The surface this binder covers on small ribosomal subunit protein uS5 is a patch of strands and an adjoining helix, where leucine, isoleucine and phenylalanine lie among polar side chains, bordered by a charged loop near the N-terminus.

Here is the target: MGRREKPEYEQKLLNLARVTRVVKGGRRFRFRATLVIGNRKGKVGVGVAKGSDVSDAIQKAFNDAKKNLVTIQLAGSTISHDIAAKLGSARVILKPASEGRGIIAGGAVRSVVHLLGVKDIVSKSLGASNPLNVARVTVKALLKLKAPRKKLTNDQQPTTNDQSKEEVKV

And here is the starting minibinder, 86 residues long: MSEEERKEMAKLLEWTYEIATEAIRLYNWIIANDPNATKNQGYIELVKRFNELAEILDKMDEMTPEEVRRKLEEIKRKLEETAARQ

Predicted starting complex, target first:
């Protein structure tokens, strides 16, 4: 197959660090890459990996991000409701924004929501945090968004046999 | 380092990662479109750009904003040349 095609997922490098290893015969360097990938259509993933050189680390981090992909239901250009999450010392709050407001987010939060396909959102990132934890906590918050309904014609009240429980329910 | 230099360095750090992201985009395009990607000249040049970017990130604390900017401008130019040949 020699045809040209665009990659399915865009990537953004969040962090690249050189890691020194001491081995027999001297000093060796490895690299750690942290990536966000996404299709701007509701899929986003965060990956991290080490490699023997930069390209190796990036390739492995991409594969890790693909394994961690999630699908998030968007509300047009924004999210459907307020969400928040914590991961270690990293905290994030995300709120819907009207069309044209743009992405009010810093650093890794901006990268995640952008690659997810959000165009309008307000966020606040709290606590001391590295880009990996900020990206991960952002995804954790996004997972709290309501999934699309699986059945469009859900039975309104299919049975009152469930009735022994909730009087509030019809 | 002065407050103004700190602010400029923060912008340069962001630009460093933006350039790296551009490099990754081209890197992934080559891998997807060239069955012999590791021998593609553009791929080989991108590996050099990644190593240069990693070095800047590792040594940024020891550099002035002008030194960082100059290196990033050169990397960006080389990246654009690589992209044009693809």
């Amino acid at each position: 197959m020699g045809r040209r095609e665009k990659p399915e997922y865009e990537q953004k490098l969040l962090n690249l660090a050189r890691v020194t290893r001491v081995v027999k015969g001297g000093r060796r360097f490895r690299f750690r890459a942290t990536l966000v990938i996404g299709n701007r259509k509701g899929k986003v993933g965060v990956g991290v990996a080490k490699g023997s050189d930069v390209s190796d680390a990036i390739q492995k981090a991409f594969n890790d991000a693909k394994k961690n992909l999630v699908t998030i239901q968007l509300a047009g250009s924004t999210i459907s409701h307020d969400i928040a999450a914590k991961l270690g010392s990293a905290r994030v709050i995300l709120k819907p924004a009207s069309e044209g407001r743009g992405i009010i987010a810093g650093g890794a939060v901006r990268s995640v929501v952008h690659l997810l396909g959000v165009k309008d959102i307000v966020s606040k990132s709290l606590g001391a945090s590295n880009p990996l934890n900020v990206a991960r906590v952002t995804v954790k918050a996004l997972l709290k968004l309501k999934a699309p309904r699986k059945k469009l014609t859900n039975d309104q009240q299919p049975t009152t046999n469930d009735q022994s429980k909730e009087e509030v329910k019809v | 380092m002065s407050e103004e230099e700190r602010k400029e360095m923060a912008k340069l750090l962001e630009w460093t990662y933006e350039i790296a992201t551009e490099a990754i985009r081209l890197y992934n395009w080559i891998i997807a479109n060239d069955p012999n990607a590791t021998k593609n000249q553009g791929y080989i040049e991108l590996v050099k750009r990644f190593n240069e970017l990693a070095e800047i990130l590792d040594k940024m604390d020891e550099m002035t904003p002008e030194e960082v900017r100059r290196k990033l401008e050169e990397i960006k130019r080389k990246l654009e040349e690589t992209a044009a040949r693809q």

From the binder's first helix, Tyr17, Thr21 and Ile24 meet the target strand running from Gln11 to Asn15, while Tyr27 and Trp29 reach target Ser55 and Arg4. Its second helix contributes Phe50, Ala54, Leu57 and Asp58. Each step changes binder residues in the best design so far, which we call the reference. All structures and outcomes here are computed, with no assay behind them.

How would you characterise the impact of Tyr17Ala+Trp29Asp on the bound state? It is predicted to be greatly destabilised. In the reference, Tyr17 lies against target Leu13, Leu14 and Asn15 and hydrogen bonds to Asn15, while Trp29 rests on target Arg4. The variant cannot be placed reliably. Losing aromatic surface is a plausible cause, but we cannot divide the blame between the changes.

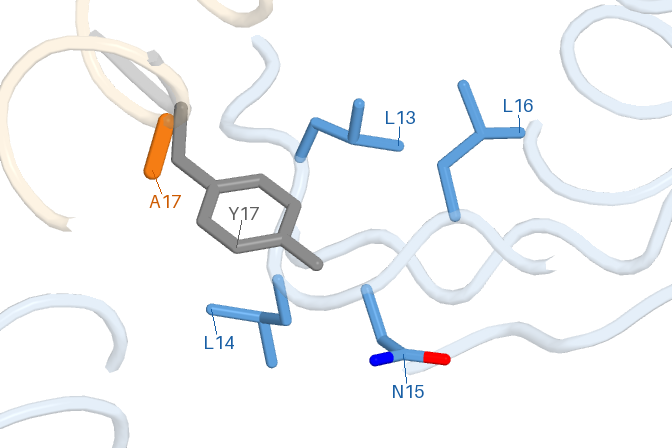
Tyr17Ala, laid onto the reference pose by target Leu13 to Leu16, with the old side chain gray, the new one orange and target residues blue. The close-ups each come from a single predicted structure, whose polar contacts are dashed; the text counts only contacts that most of the models share.

Does Glu18Asp make the binder stick better? No, predicted binding stays roughly where it was. Glu18, on the first helix, only grazes target Lys12, whereas the shorter aspartate forms a salt bridge with it. Perhaps the attraction merely repays the cost of drawing both charges away from water. We keep glutamate.

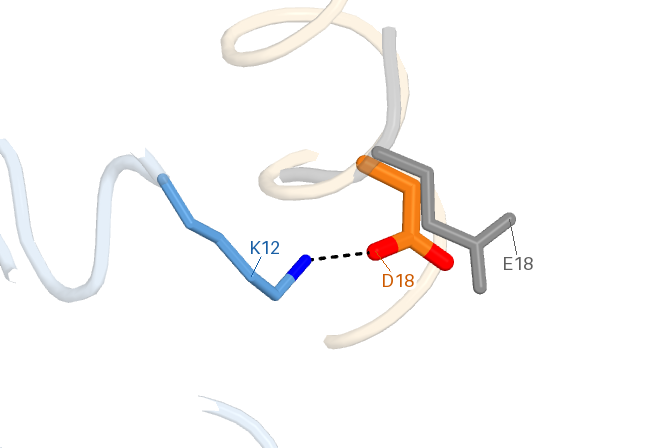
Glu18Asp beside target Lys12.

What is your verdict on Ala32Leu: a help, a hindrance, or neither? A predicted help, and it enters the reference. Alanine, late in the first helix, has no lasting contact, but leucine reaches Glu5 and Pro7 in the target loop. Proline's nonpolar ring is a natural partner for it, which may explain the gain. A salt bridge also appears between binder Arg25 and target Glu10.

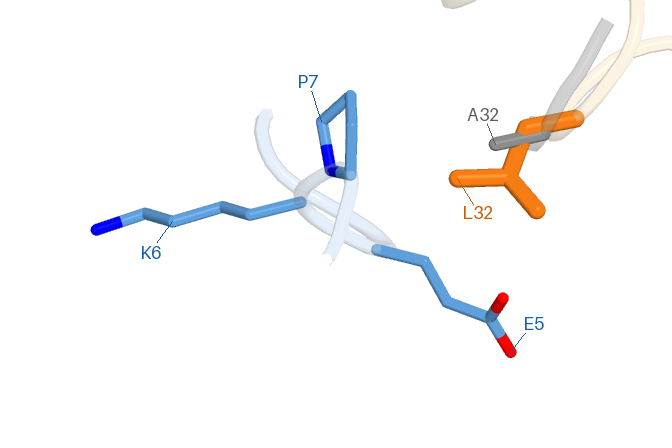
Ala32Leu beside target Glu5, Lys6 and Pro7.

What does Tyr17Val+Asp58Glu do to the bound state? The modelled complex is strongly destabilised, and no dependable pose emerges. Valine lacks the ring and hydroxyl that Tyr17 offers the target strand, and glutamate lengthens the side chain that pairs with target Arg18. Tyrosine's loss is a reasonable suspect, though again it is not tested alone.

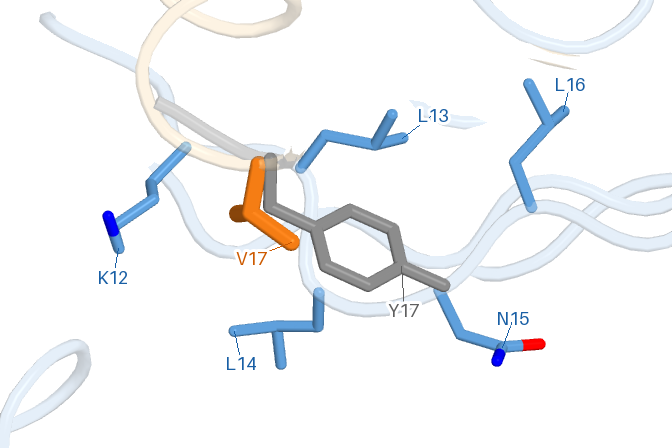
Tyr17Val, laid onto the reference pose by target Lys12 to Leu16.

Would Ala20Gly+Trp29Tyr tighten the binder's hold? Yes, predicted binding improves, and both changes are kept. Binder position 20 brushes target Leu13 before and after. Trp29, which in this reference lies on target Met1, gives way to a tyrosine that skims target Arg3 and Glu5, and binder Arg25 loses its salt bridge. These contacts do not explain the gain.

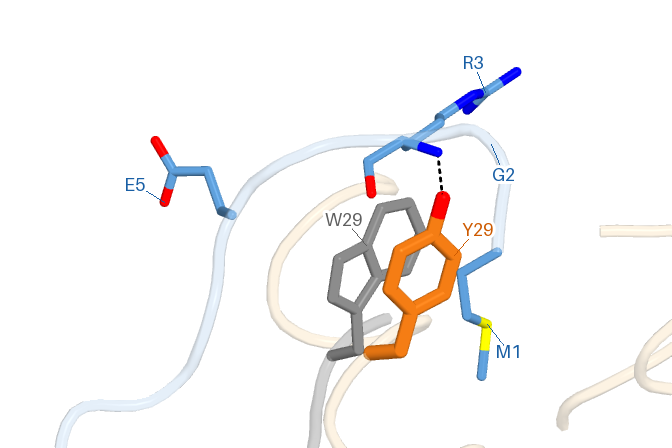
Trp29Tyr beside target Met1, Gly2, Arg3 and Glu5.

Is Asn28Asp a help, a hindrance, or neither? A large hindrance, by prediction. Asn28 sits at the fringe of target Gln11 and Gln59, while aspartate meets target Pro7 and hydrogen bonds to Gln11. From the contacts alone you might expect a gain. One possibility is that a negative charge is costly to shield from water here.

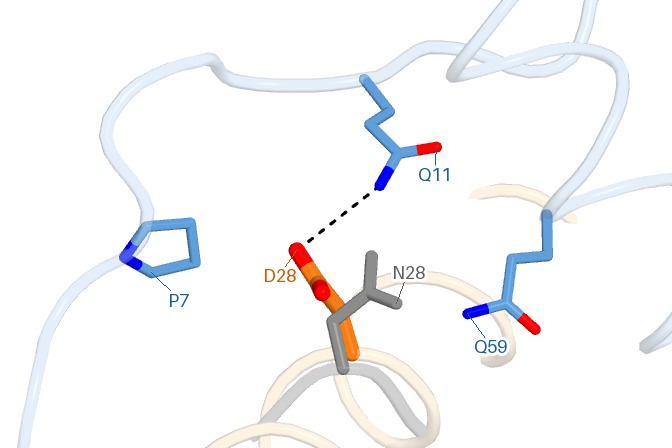
Asn28Asp among target Pro7, Gln11 and Gln59.

How does the bound state respond to Leu32Ala+Asn51Ala? It is computed to be far less stable, with no trustworthy arrangement of the chains. Leu32 had rested on target Glu5 and Lys6, whereas Asn51, on the second helix, hardly reached target Val54. Since leucine helped on its own earlier, its removal probably contributes, though Asn51 may matter too.

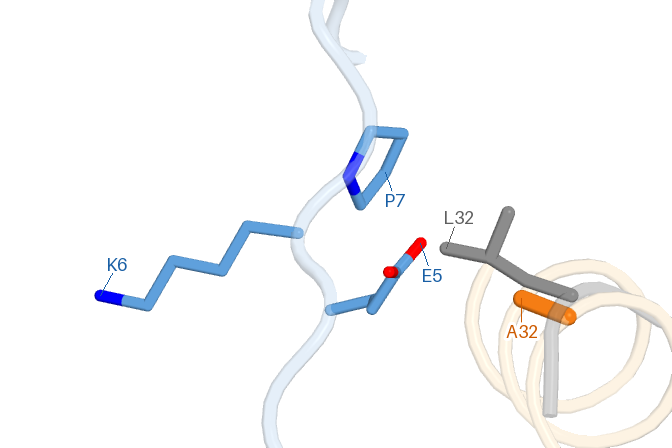
Leu32Ala, laid onto the reference pose by target Glu5, Lys6 and Pro7.

Does the binder stick better with Tyr27Trp? Yes, modelled binding improves, and tryptophan joins the reference. Tyrosine leans on Ser55 of the target helix; tryptophan keeps that contact and extends to target Ile58. Its broader ring system probably covers more of this nonpolar side chain, which binder Ile24 and Phe50 also touch.

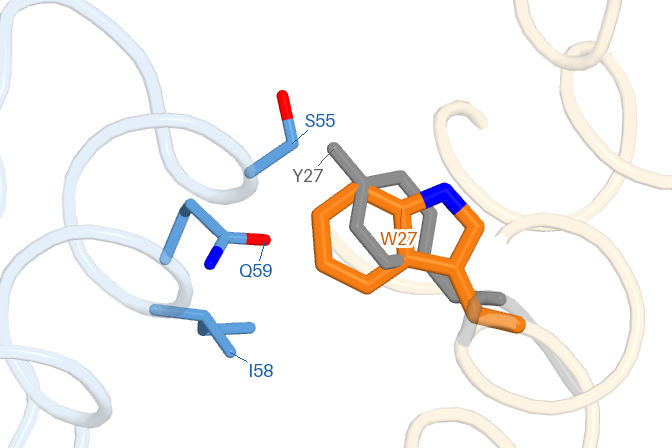
Tyr27Trp beside target Ser55, Ile58 and Gln59.

Would you call Val47Ala a help, a hindrance, or neither? Neither, really, in the prediction, so valine stays. Both side chains, on the second helix, make only glancing contact with target Ser55. Binder Phe50 loses its contact with that serine, and binder Tyr29 its contact with target Arg4, apparently at little cost.

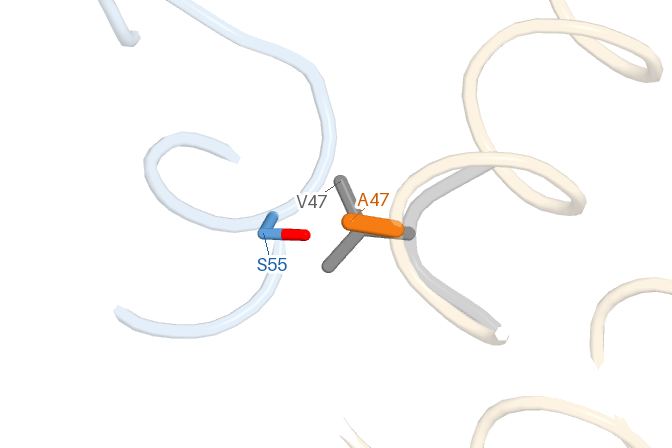
Val47Ala beside target Ser55.

What is the impact of Leu57Met on the bound state? It is predicted to be greatly destabilised. Leu57, on the second helix, sits against target Leu16, which methionine scarcely touches. A hydrogen bond from binder Tyr29 to target Arg4 also disappears. Leucine and methionine are both hydrophobic, so leucine's branched shape may be what suits this spot.

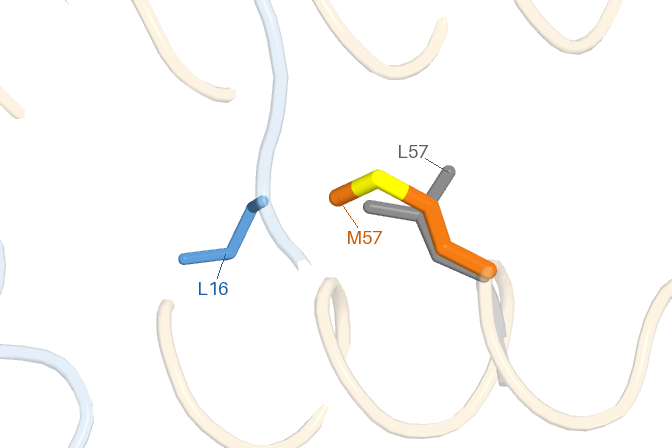
Leu57Met beside target Leu16.

Will Gly20Val give the binder a better grip? No, it makes predicted binding much worse, leaving the binder without a convincing placement. Gly20 only brushes target Leu13, so you might imagine a gap to fill. More likely the helix passes too close to the strand for a branched side chain, although the smaller alanine was accommodated at the start.

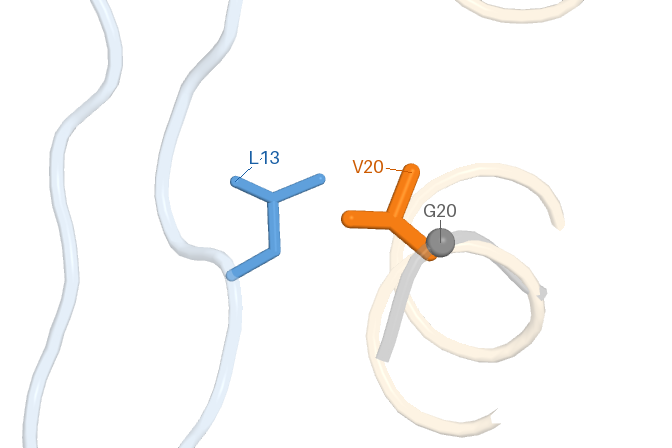
Gly20Val, laid onto the reference pose by target Leu13.

And your verdict on Thr21Ser+Asn28Arg? A help to predicted binding, and both are carried forward. Serine gives up threonine's contact with target Lys12 but retains the hydrogen bond to the backbone of target Leu13. Asparagine only skirted target Pro7 and Gln11, whereas arginine reaches target Phe62. Its long chain and flat, positive tip suit an aromatic face, but neither change is isolated, so neither can claim the credit.

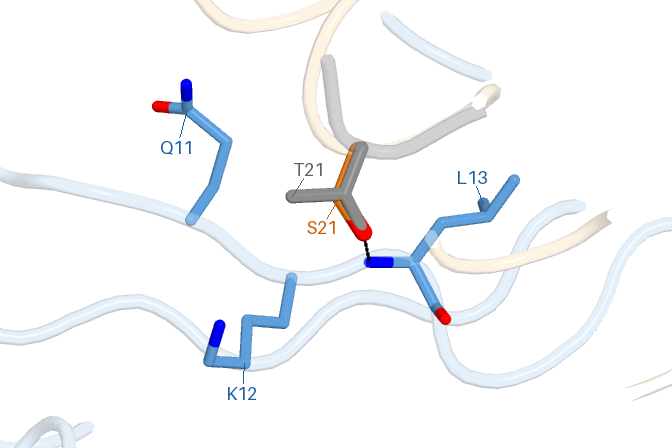
Thr21Ser beside target Gln11, Lys12 and Leu13.

How does the bound state fare with Ser21Leu+Arg28Ile? It is severely destabilised in the prediction, and the pose is uncertain. Leucine has no hydroxyl to offer the backbone of target Leu13, and isoleucine lacks the reach and charge that arginine brings to target Phe62. Either loss could be responsible.

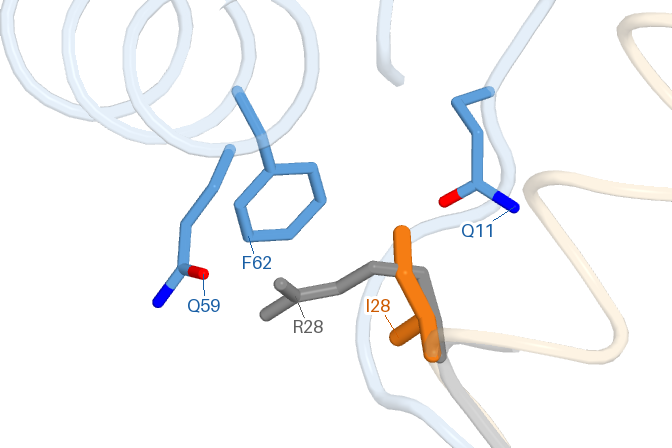
Arg28Ile, laid onto the reference pose by target Gln11, Gln59 and Phe62.

Does Ile24Gln+Arg28Lys make the binder stick better? No, computed binding is far worse, with no reliable pose to inspect. Ile24 nestles among target Gln11, Leu13 and Ile58, a largely nonpolar setting that probably suits an amide poorly. Lysine keeps the charge at position 28 but lacks arginine's flat group to offer target Phe62, which may add to the cost.

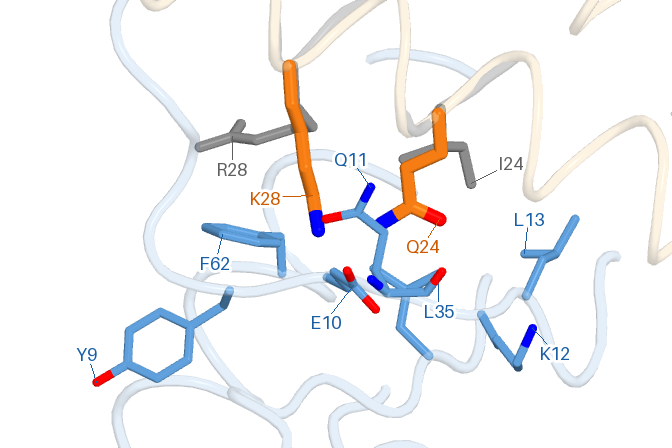
Ile24Gln+Arg28Lys, laid onto the reference pose by target residues including Gln11, Leu13, Leu35 and Phe62.

Does Trp27Leu count as a help, a hindrance, or neither? A predicted hindrance. Leucine still meets target Ser55 but no longer Ile58. Elsewhere, binder Tyr17 loses its packing and backbone hydrogen bond with target Leu16, and binder Leu32 leaves target Lys6. Tyrosine and leucine both miss Ile58 from position 27 and both trail tryptophan, suggesting that this reach matters.

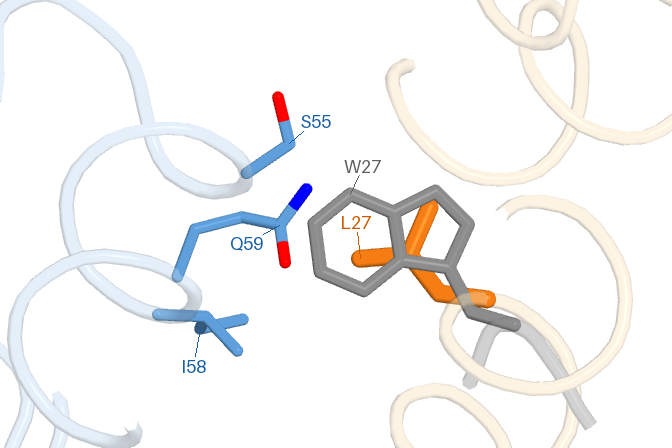
Trp27Leu beside target Ser55, Ile58 and Gln59.

What happens to the bound state with Ser21Phe+Trp27Leu? It is modelled as greatly destabilised, and the binder finds no clear seat. Trp27Leu alone did less harm, so phenylalanine probably accounts for the difference. It puts a bulky ring where a small hydroxyl bonded to the backbone of target Leu13.

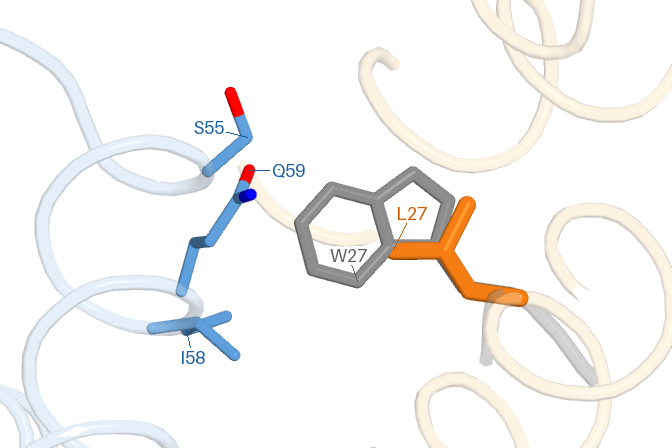
Trp27Leu, laid onto the reference pose by target Ser55, Ile58 and Gln59.

Would Ile24Phe strengthen the hold on the target? No, predicted binding becomes much worse. Phenylalanine retains target Gln11 and Ile58 and adds Leu35 and Phe62, but loses Leu13. The ring may sit too differently to keep the helix snug against the strand. Touching more residues need not mean fitting better.

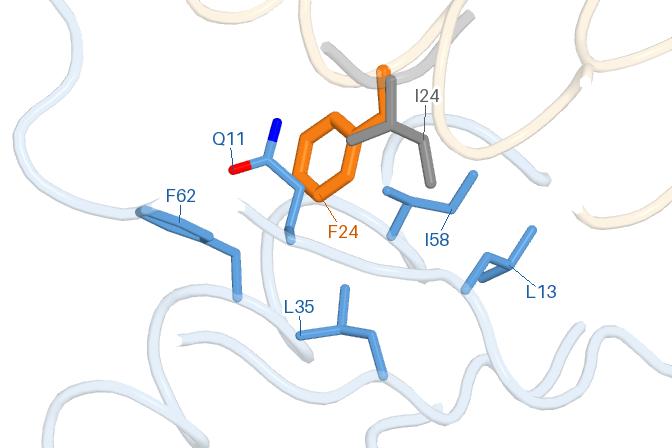
Ile24Phe among target Gln11, Leu13, Leu35, Ile58 and Phe62.

The best design overall carries Ala20Gly+Thr21Ser+Tyr27Trp+Asn28Arg+Trp29Tyr+Ala32Leu and is predicted to bind far better than the start, with a confidently modelled interface.

Its sequence is: MSEEERKEMAKLLEWTYEIGSEAIRLWRYIILNDPNATKNQGYIELVKRFNELAEILDKMDEMTPEEVRRKLEEIKRKLEETAARQ

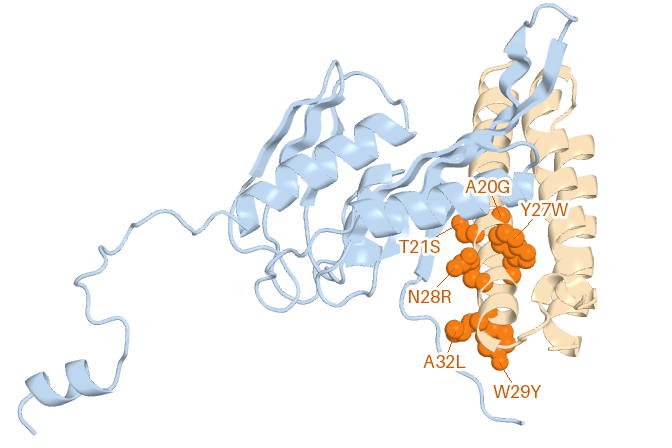
The final complex, with the target pale blue, the binder pale orange and side chains that differ from the start as orange spheres.

So what does this target want from a binder? The predictions favor a first helix fitted closely to the target strand: tyrosine at 17 spanning target Leu13 to Leu16, a very small residue at 20, a small hydroxyl side chain at 21 for the backbone of target Leu13, and isoleucine at 24 between target Leu13 and Ile58. Farther along, they favor tryptophan at 27 over target Ser55 and Ile58, and leucine at 32 on the target loop, which binder Tyr29 and Asn33 also touch. Arginine at 28 meets target Phe62, though its support, like that for the choices at 17 and 29, comes only from paired changes.

On the second helix, the predictions favor leucine at 57 against target Leu16. The best design also retains Phe50 on the target helix, Ala54 by target Leu16 and Phe31, and Asp58 paired with target Arg18, none of them tested alone. The predictions argue against bulk at binder positions 20 and 21, an aromatic ring and probably a polar group at 24, aspartate at 28, methionine at 57, and smaller side chains at 17, 27 or 32.